The target is NrdH-redoxin from Micrococcales.

Target sequence: MWSGRRGRHTSWARAQELLGSGHAVVLWKPGCFYCERLMLQIGKDARVTWVNVWRDDAAQTRVRALNGGDELTPTVLIGEEALRNPSARELRNRLGSAEPGRAERPAQS

Starting minibinder sequence: QRLVDLSDEELWEYLMYHNFRILEEAFERFVEKNKNRPPLRIEDMPAVLSTMTKEEWKDFMKEAREVLKEQQ

Structure prediction before any mutation:
């Protein structure tokens, strides 16, 4: 019916809460060819969350801090790593390594 | 309907499909004015856009608008 952005899109503040659970957070921006390609290739993966750095000041500050002042996108945060312009294959591989089918604990901090 | 009235994102999209040479010229002008970037070829444009700040994007589109005016 409509062609919306694929996947889960949130604020930086909300996405930050997901990082400790094997989630990946993708910092992206409109007009970035690599971001659009990654979003199509990753699709609706429940462990991937997207934050538009041109619509979230904290995300913009974060992506610039991670990249020496540049707004390099896509920048993907997973665990304690930041991946710059990863392929979908690379991102899926990291998601599989970070959480290979194990259930999460019920109580979280 | 006039190209000058389009937003930067709308104009970029129009030029991508209907007059890519304007974007090529704008990219060359933008890179030349940004002396902190190495000499870059047009095939580097997606990579440059990947790192571009919102402010740099506005400067790039300003160059595109100048090139467009010169064709009038």
């Amino acid at each position: 019916m409509w062609s919306g952005r694929r996947g889960r899109h949130t604020s930086w503040a909300r996405a930050q809460e997901l990082l400790g659970s094997g989630h990946a957070v993708v910092l992206w921006k409109p007009g970035c060819f690599y971001c659009e390609r990654l979003m199509l290739q990753i699709g609706k993966d429940a462990r991937v969350t997207w934050v538009n750095v041109w619509r979230d000041d904290a995300a913009q500050t974060r992506v610039r801090a991670l990249n020496g002042g540049d707004e390099l996108t896509p920048t993907v945060l997973i665990g304690e790593e930041a991946l710059r312009n990863p392929s979908a294959r690379e991102l899926r591989n990291r998601l599989g390594s970070a959480e290979p089918g194990r259930a999460e604990r019920p109580a979280q901090s | 309907q006039r190209l000058v009235d389009l937003s930067d994102e709308e104009l970029w999209e129009y030029l991508m499909y209907h007059n890519f040479r304007i974007l090529e010229e704008a990219f060359e002008r933008f890179v030349e004015k940004n002396k902190n970037r190495p000499p870059l070829r047009i095939e580097d444009m997606p990579a440059v856009l990947s790192t571009m700040t919102k402010e740099e994007w506005k400067d790039f589109m300003k160059e595109a608008r100048e090139v467009l005016k010169e064709q009038q």

All structures and effects on binding described here are predicted by computation, and none has been measured.

## Trial 1: M52K

What does M52K, in a binder loop, do to the starting design, the first reference?

Result: Affinity is expected to stay about the same, so the reference stands. Either residue hydrogen-bonds to target Lys29 through its backbone, which may explain the tolerance. Hydrogen bonds from binder Leu49, Ser50 and Lys54 are lost without an evident net cost.

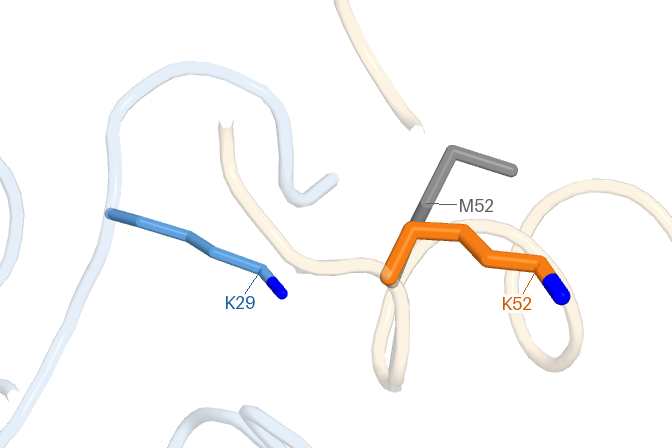
M52K is shown beside target Lys29, with the old side chain in gray, the new one in orange and the target in blue. These views use one predicted model apiece and draw its polar contacts as dashes; only those that persist from model to model count as bonds in the text.

## Trial 2: L49M

How does the design respond to L49M in helix 3?

Result: This substitution is expected to enhance affinity and enters the reference. Like the leucine, binder Met49 touches target Phe33 and makes a backbone hydrogen bond to target Lys29, but it also reaches target Gly31. An unbranched, flexible side chain may fit this surface more easily.

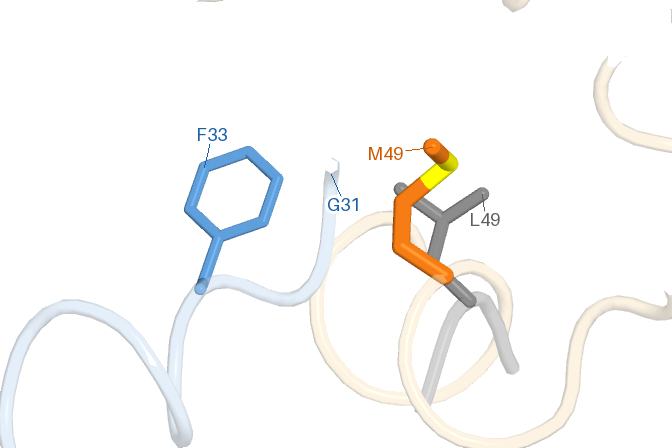
L49M is shown with target Gly31 and Phe33.

## Trial 3: E28L and K54Y

What follows from combining E28L in helix 2 with K54Y in helix 4?

Result: The pair is expected to enhance affinity, and both are carried forward. Binder position 28 has no consistent target contact before or after. Binder Lys54 lies against target Trp54 and hydrogen-bonds to its backbone; the tyrosine keeps the packing, while its own backbone bonds to target Glu71. Contact between aromatic rings is a plausible source of the gain, but neither substitution is tested alone.

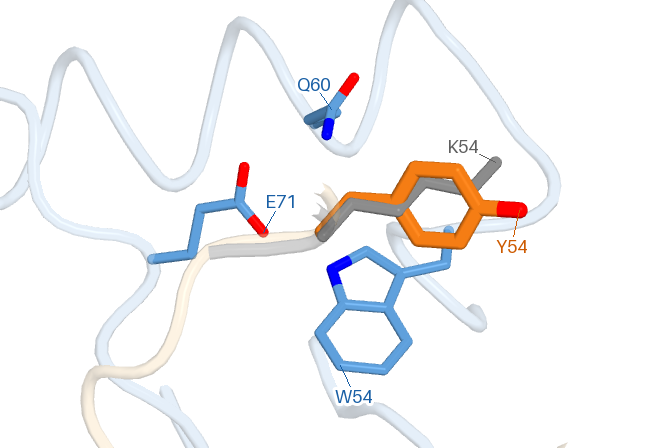
K54Y is shown with target Trp54, Gln60 and Glu71.

## Trial 4: F20I and W57R

How does the binder fare with F20I in helix 2 and W57R in helix 4?

Result: Together they are expected to reduce affinity greatly, and neither is kept. In the reference, binder Phe20 rests on target Phe33, and binder Trp57 covers target Gly31 and Trp54. The variant cannot be placed reliably on the target, so its contacts are unknown. Losing either aromatic side chain could be responsible.

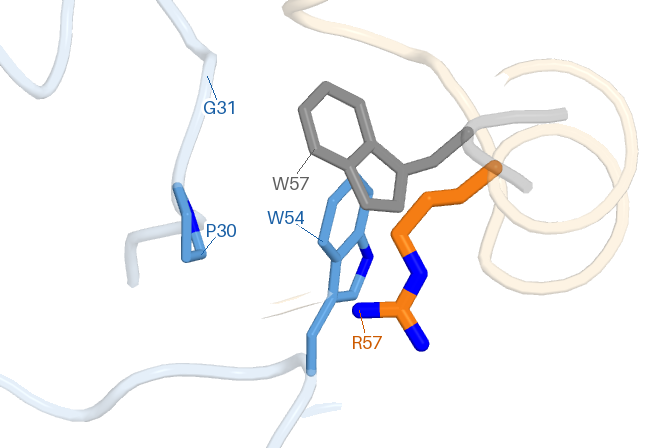
W57R is shown with target Pro30, Gly31 and Trp54.

## Trial 5: F20M

What happens with F20M alone?

Result: Little change in affinity is expected, and the reference keeps Phe20. The methionine still meets target Phe33, suggesting that this contact does not require a ring. Binder Met16 and Met49 pick up contact with target Glu36 and Phe33, respectively, to no clear benefit.

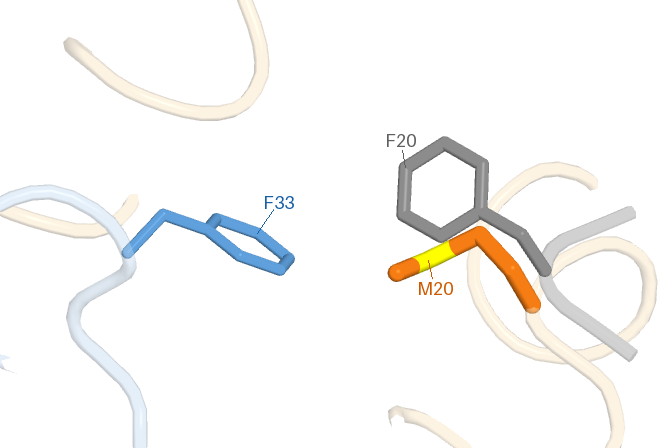
F20M is shown with target Phe33.

## Trial 6: F20V and M52E

What is the effect of pairing F20V with M52E?

Result: A large reduction in affinity is expected, so the reference is unchanged. No dependable bound structure emerges. Valine may be too short to replace binder Phe20 against target Phe33, or a negative charge may disturb the loop where binder Met52 bonds to target Lys29. The trial cannot separate these possibilities.

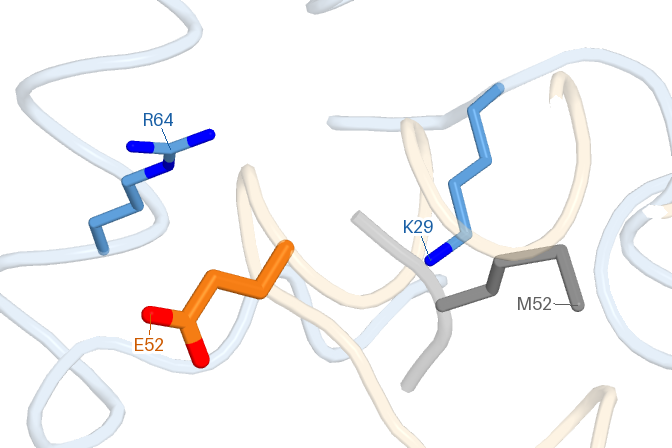
M52E is shown near target Lys29 and Arg64, with the variant overlaid on the earlier design's pose.

## Trial 7: E9F and A47L

How do E9F in helix 1 and A47L in helix 3 affect the design?

Result: They are expected to reduce affinity and are dropped. Binder Glu9 forms salt bridges with target Arg5 and Arg55 and touches target Pro30. Phenylalanine keeps the proline contact and adds target Trp54, but cannot pair with the arginines. Binder position 47 only grazes target Tyr34 in either form. The lost salt bridges might matter, although A47L could also carry the cost.

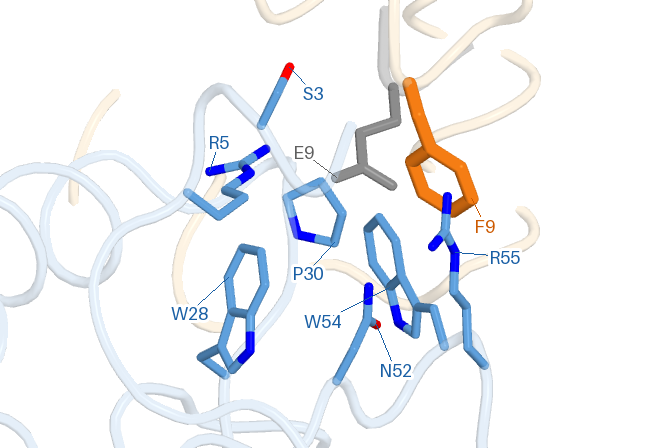
E9F is shown with target residues including Arg5, Pro30, Trp54 and Arg55.

## Trial 8: E13R

What does reversing a charge in helix 1 with E13R do?

Result: It is expected to enhance affinity greatly, and the variant becomes the reference. Binder Glu13 has no lasting contact with the target. Arg13 forms a salt bridge with target Glu36, hydrogen-bonds to the backbone of target Ser3 and lies against target Trp2, Gly4 and Glu36. A long, positive side chain probably suits this acidic spot much better than a negative one.

Nearby, binder Trp12 gains contact with target Cys32 and Glu36, and binder Met16 also reaches that glutamate. These gains apparently outweigh the losses, which include the salt bridge from binder Glu9 to target Arg5 and the backbone bond from binder Met49 to target Lys29.

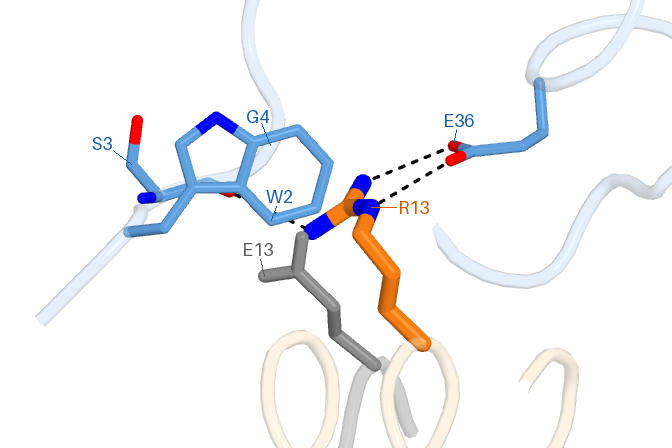
E13R is shown with target Trp2, Ser3, Gly4 and Glu36.

## Trial 9: W12F

What comes of exchanging aromatic residues in helix 1 with W12F?

Result: The exchange is expected to reduce affinity, so Trp12 stays in the binder. The tryptophan spans target Gly31, Cys32, Phe33 and Glu36, whereas phenylalanine reaches only Gly31 and Phe33. Binder Tyr17 also loses its hydrogen bond to target Glu36, though binder Glu9 regains its salt bridge to target Arg5. The smaller ring seems to cover too little of this patch.

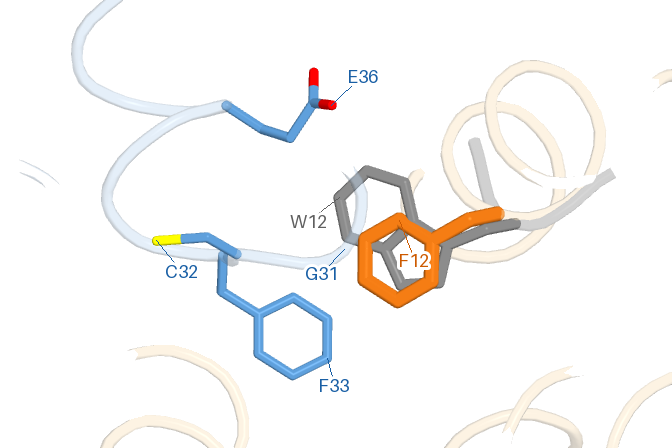
W12F is shown with target Gly31, Cys32, Phe33 and Glu36.

## Trial 10: P46R and W57F

How does a variant with P46R in helix 3 and W57F compare with the reference?

Result: Its affinity is expected to be similar, and it is not adopted. Binder Arg46 contacts target Phe33 and Tyr34, as the proline does. Binder Phe57 retains target Gly31 and Trp54 but loses Pro30, while binder Glu9 gains a salt bridge to target Arg55. A smaller ring may suffice at binder position 57, unless the substitutions offset each other.

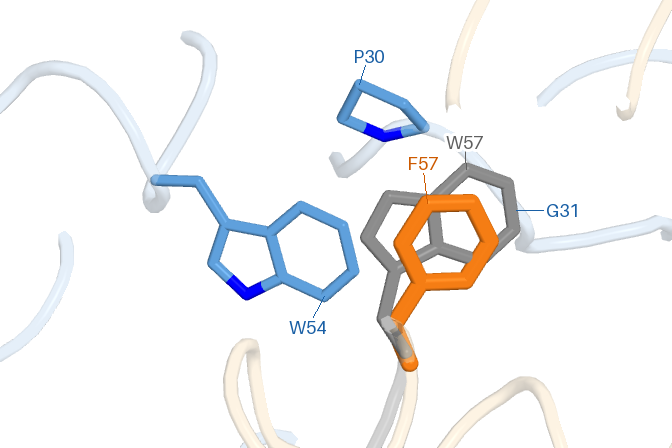
W57F is shown with target Pro30, Gly31 and Trp54.

## Trial 11: E9W and A47M

What do E9W and A47M do together?

Result: They are expected to leave affinity essentially unchanged, and the reference holds. Binder Trp9 keeps the contact with target Pro30 and adds target Arg5 and Trp28, while binder Met47 merely brushes target Tyr34, like the alanine. Binder Glu10 and Tyr14 now meet target Trp2, but binder Leu23 leaves target Phe33. The broader contact brings no apparent advantage.

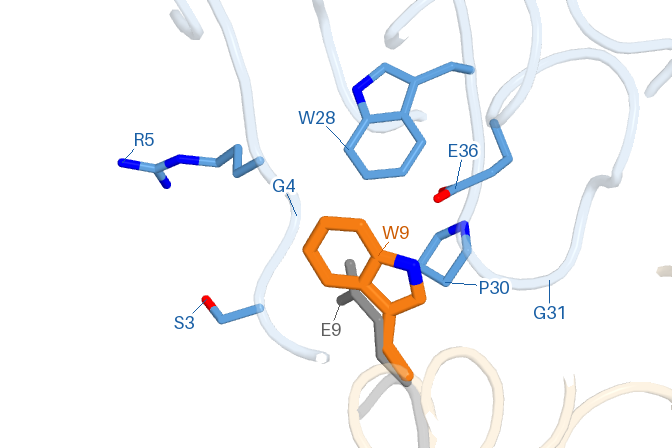
E9W is shown with target residues including Arg5, Trp28 and Pro30.

## Trial 12: W57L

What happens when W57L puts an aliphatic side chain in helix 4?

Result: This is expected to reduce affinity sharply, and the binder retains Trp57. Leucine still touches target Trp54 but misses target Pro30 and Gly31. Helix 1 is affected too: binder Trp12 loses target Cys32 and Glu36, and binder Met16 loses that glutamate as well. Since phenylalanine is tolerated in trial 10, a broad, flat ring here probably helps seat the binder.

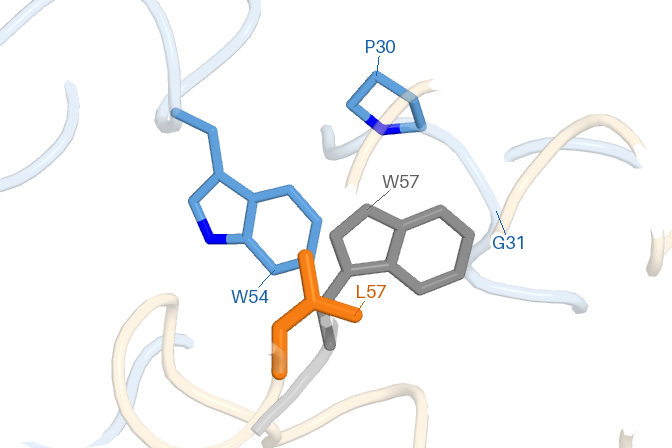
W57L is shown with target Pro30, Gly31 and Trp54.

## Trial 13: Y54F

What is the effect of removing a binder hydroxyl group with Y54F?

Result: No appreciable shift in affinity is expected, so the tyrosine remains. Either ring lies against target Trp54, suggesting that the hydroxyl contributes little. Binder Pro46 loses contact with target Phe33 without an obvious penalty.

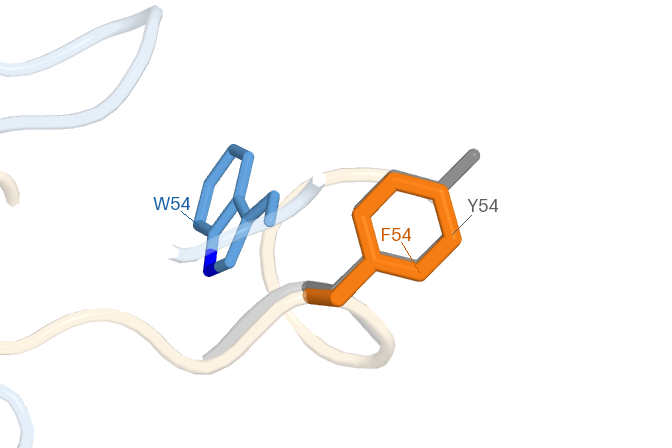
Y54F is shown with target Trp54.

## Trial 14: S50H and M52E

How does the design respond to S50H in helix 3 together with M52E?

Result: The combination is expected to reduce affinity severely and is discarded. In the reference, the backbone of binder Ser50 hydrogen-bonds to target Lys29 and Thr73, and that of binder Met52 to the same lysine. The variant's placement is too uncertain to assign contacts. Histidine might crowd this close approach of backbones, but M52E also appears in the large loss of trial 6, and neither is isolated.

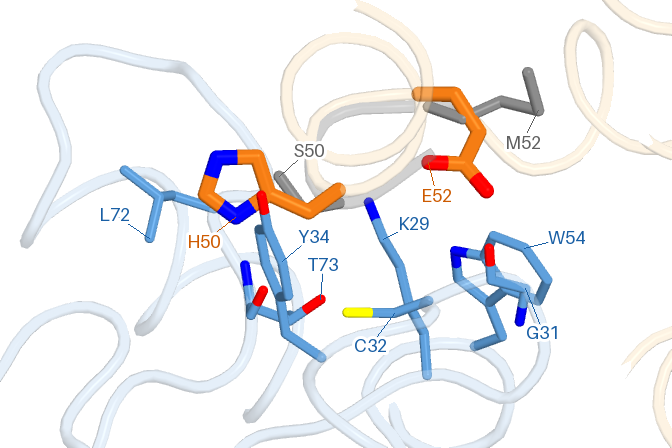
S50H and M52E are shown with target residues including Lys29, Tyr34, Leu72 and Thr73.

## Trial 15: E9W

What does E9W do on its own?

Result: Affinity is expected to remain level, and Glu9 stays in the reference. As in trial 11, the tryptophan adds target Arg5 and Trp28 to the Pro30 contact, while binder Leu23 loses target Phe33. A47M thus appears to add little. A large aromatic residue is evidently tolerated here, so bulk alone is an unlikely explanation for trial 7, which has a different reference and includes A47L.

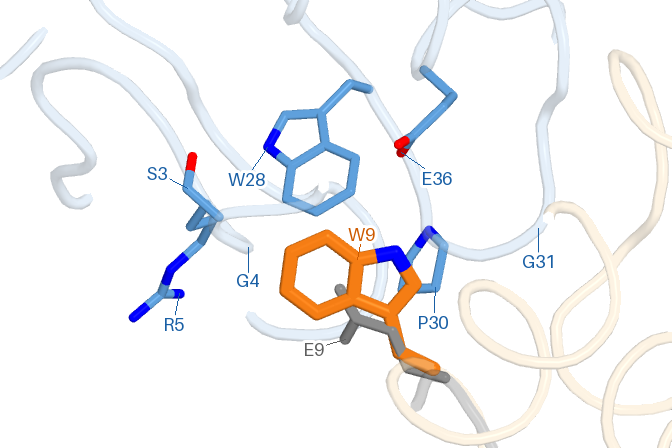
E9W is shown among target residues including Arg5, Trp28, Pro30 and Glu36.

## Trial 16: W12I

How does the branched side chain introduced by W12I fare?

Result: It is expected to reduce affinity greatly and is not kept. Binder Ile12 touches target Pro30 and Gly31, giving up the tryptophan's contacts with target Cys32, Phe33 and Glu36. Binder Leu23 and Trp57 lose target Phe33 and Gly31, respectively, although binder Glu9 again pairs with target Arg5. Alongside the milder loss with phenylalanine, this suggests that both size and flatness matter.

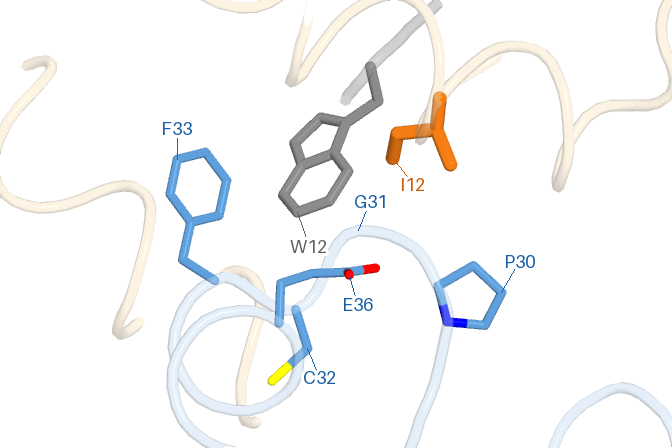
W12I is shown with target Pro30, Gly31, Cys32, Phe33 and Glu36.

## Trial 17: W12M and M49H

What follows from making W12M and M49H at once?

Result: A steep reduction in affinity is expected, and the reference stands. Binder Met12 keeps target Gly31 and Phe33 but loses Cys32 and Glu36, and binder Tyr17 no longer bonds to that glutamate. Binder His49 trades packing against target Gly31 and Phe33 for a backbone hydrogen bond to target Lys29. Removing the tryptophan probably contributes, given trials 9 and 16, but the histidine's share is unknown.

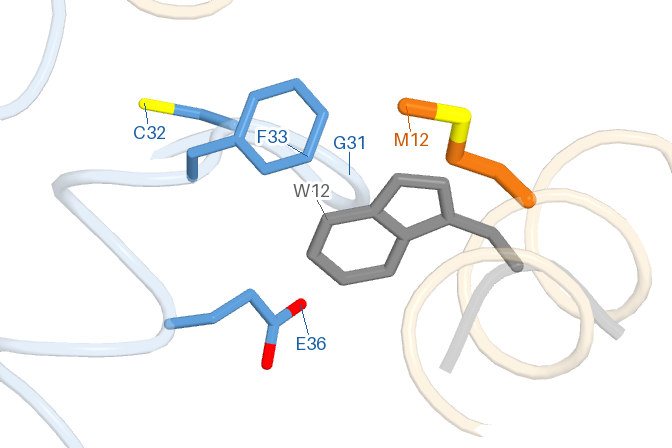
W12M is shown with target Gly31, Cys32, Phe33 and Glu36.

## Trial 18: M49T

What happens when M49T brings a small polar residue into helix 3?

Result: The substitution is expected to be roughly neutral for affinity, so the binder keeps Met49. Threonine gives up target Gly31 but touches target Cys32 and Phe33 and hydrogen-bonds to the latter's backbone. That bond may compensate for its shorter reach. Elsewhere, binder Tyr14 gains target Trp2, and binder Leu23 loses target Phe33.

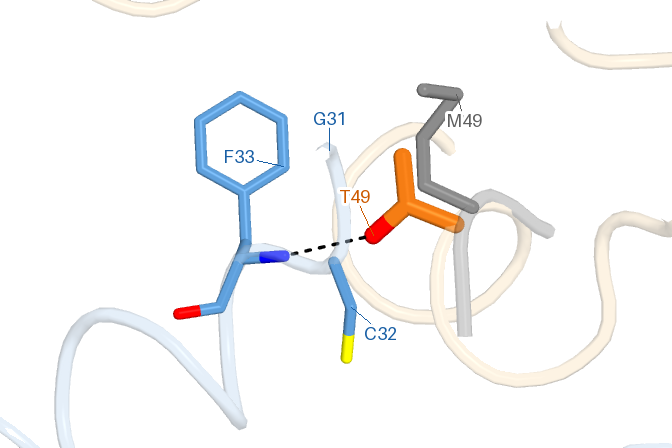
M49T is shown with target Gly31, Cys32 and Phe33.

## Trial 19: P46L

What does replacing a helix 3 proline through P46L do?

Result: It is expected to enhance affinity and joins the reference. Both residues contact target Phe33 and Tyr34. Binder Glu9 regains its salt bridge to target Arg5, and binder Tyr14 meets target Met1. However, binder Arg13 comes near the like-charged target Arg5, binder Met16 loses target Glu36, and binder Phe20 and Leu23 leave target Phe33. Leucine may fit the aromatic pair better, but the contacts do not clearly explain the gain.

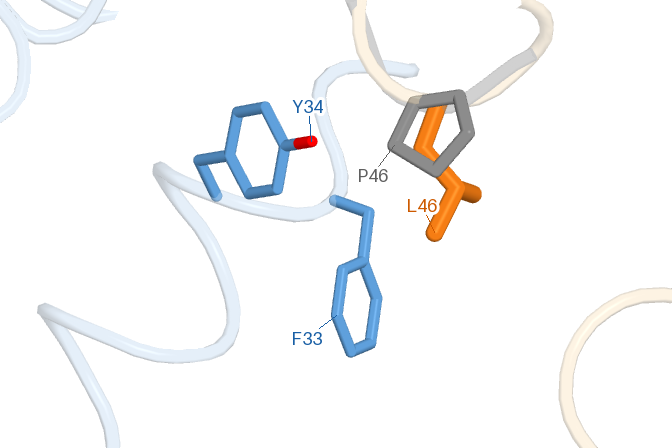
P46L is shown with target Phe33 and Tyr34.

## What the predictions favor

The best design carries E13R, E28L, P46L, L49M and K54Y. Together they are expected to enhance affinity greatly over the start, and the interface is predicted with confidence.

Final sequence: QRLVDLSDEELWRYLMYHNFRILEEAFLRFVEKNKNRPPLRIEDMLAVMSTMTYEEWKDFMKEAREVLKEQQ

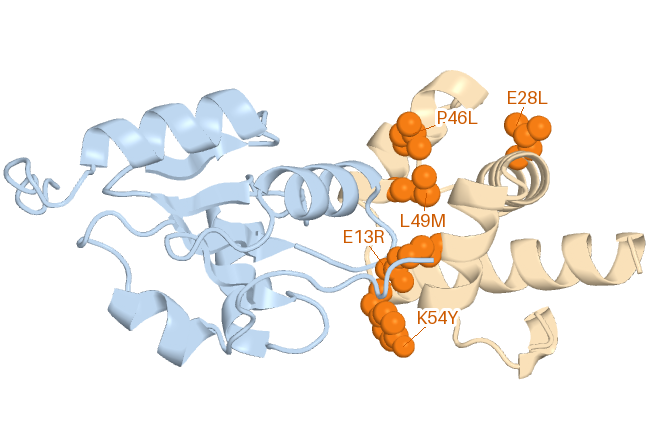
The final complex is shown with the target in pale blue, the binder in pale orange and side chains that differ from the start as orange spheres.

The predictions favor a binder that covers the target from Lys29 to Glu36 and also engages target Trp54. In helix 1, they favor tryptophan at binder position 12, spread over target Gly31, Cys32, Phe33 and Glu36, and arginine at position 13, pairing with that glutamate and reaching the target's N-terminus.

In helix 3, leucine is preferred to proline at binder position 46, against target Phe33 and Tyr34, while methionine or threonine serves at position 49. The backbones of binder Ser50 and Met52 supply hydrogen bonds to target Lys29, with Ser50 also bonding to target Thr73. In helix 4, aromatic rings at binder positions 54 and 57 suit target Trp54: tyrosine or phenylalanine at the former, and tryptophan or possibly phenylalanine at the latter.

The predictions argue against smaller residues at binder position 12, glutamate at 13 and leucine at 57. They also disfavor F20I with W57R, E9F with A47L, and M52E with either F20V or S50H, though blame within those pairs is unresolved. Added contact alone, as with tryptophan at binder position 9, is not enough to raise predicted affinity.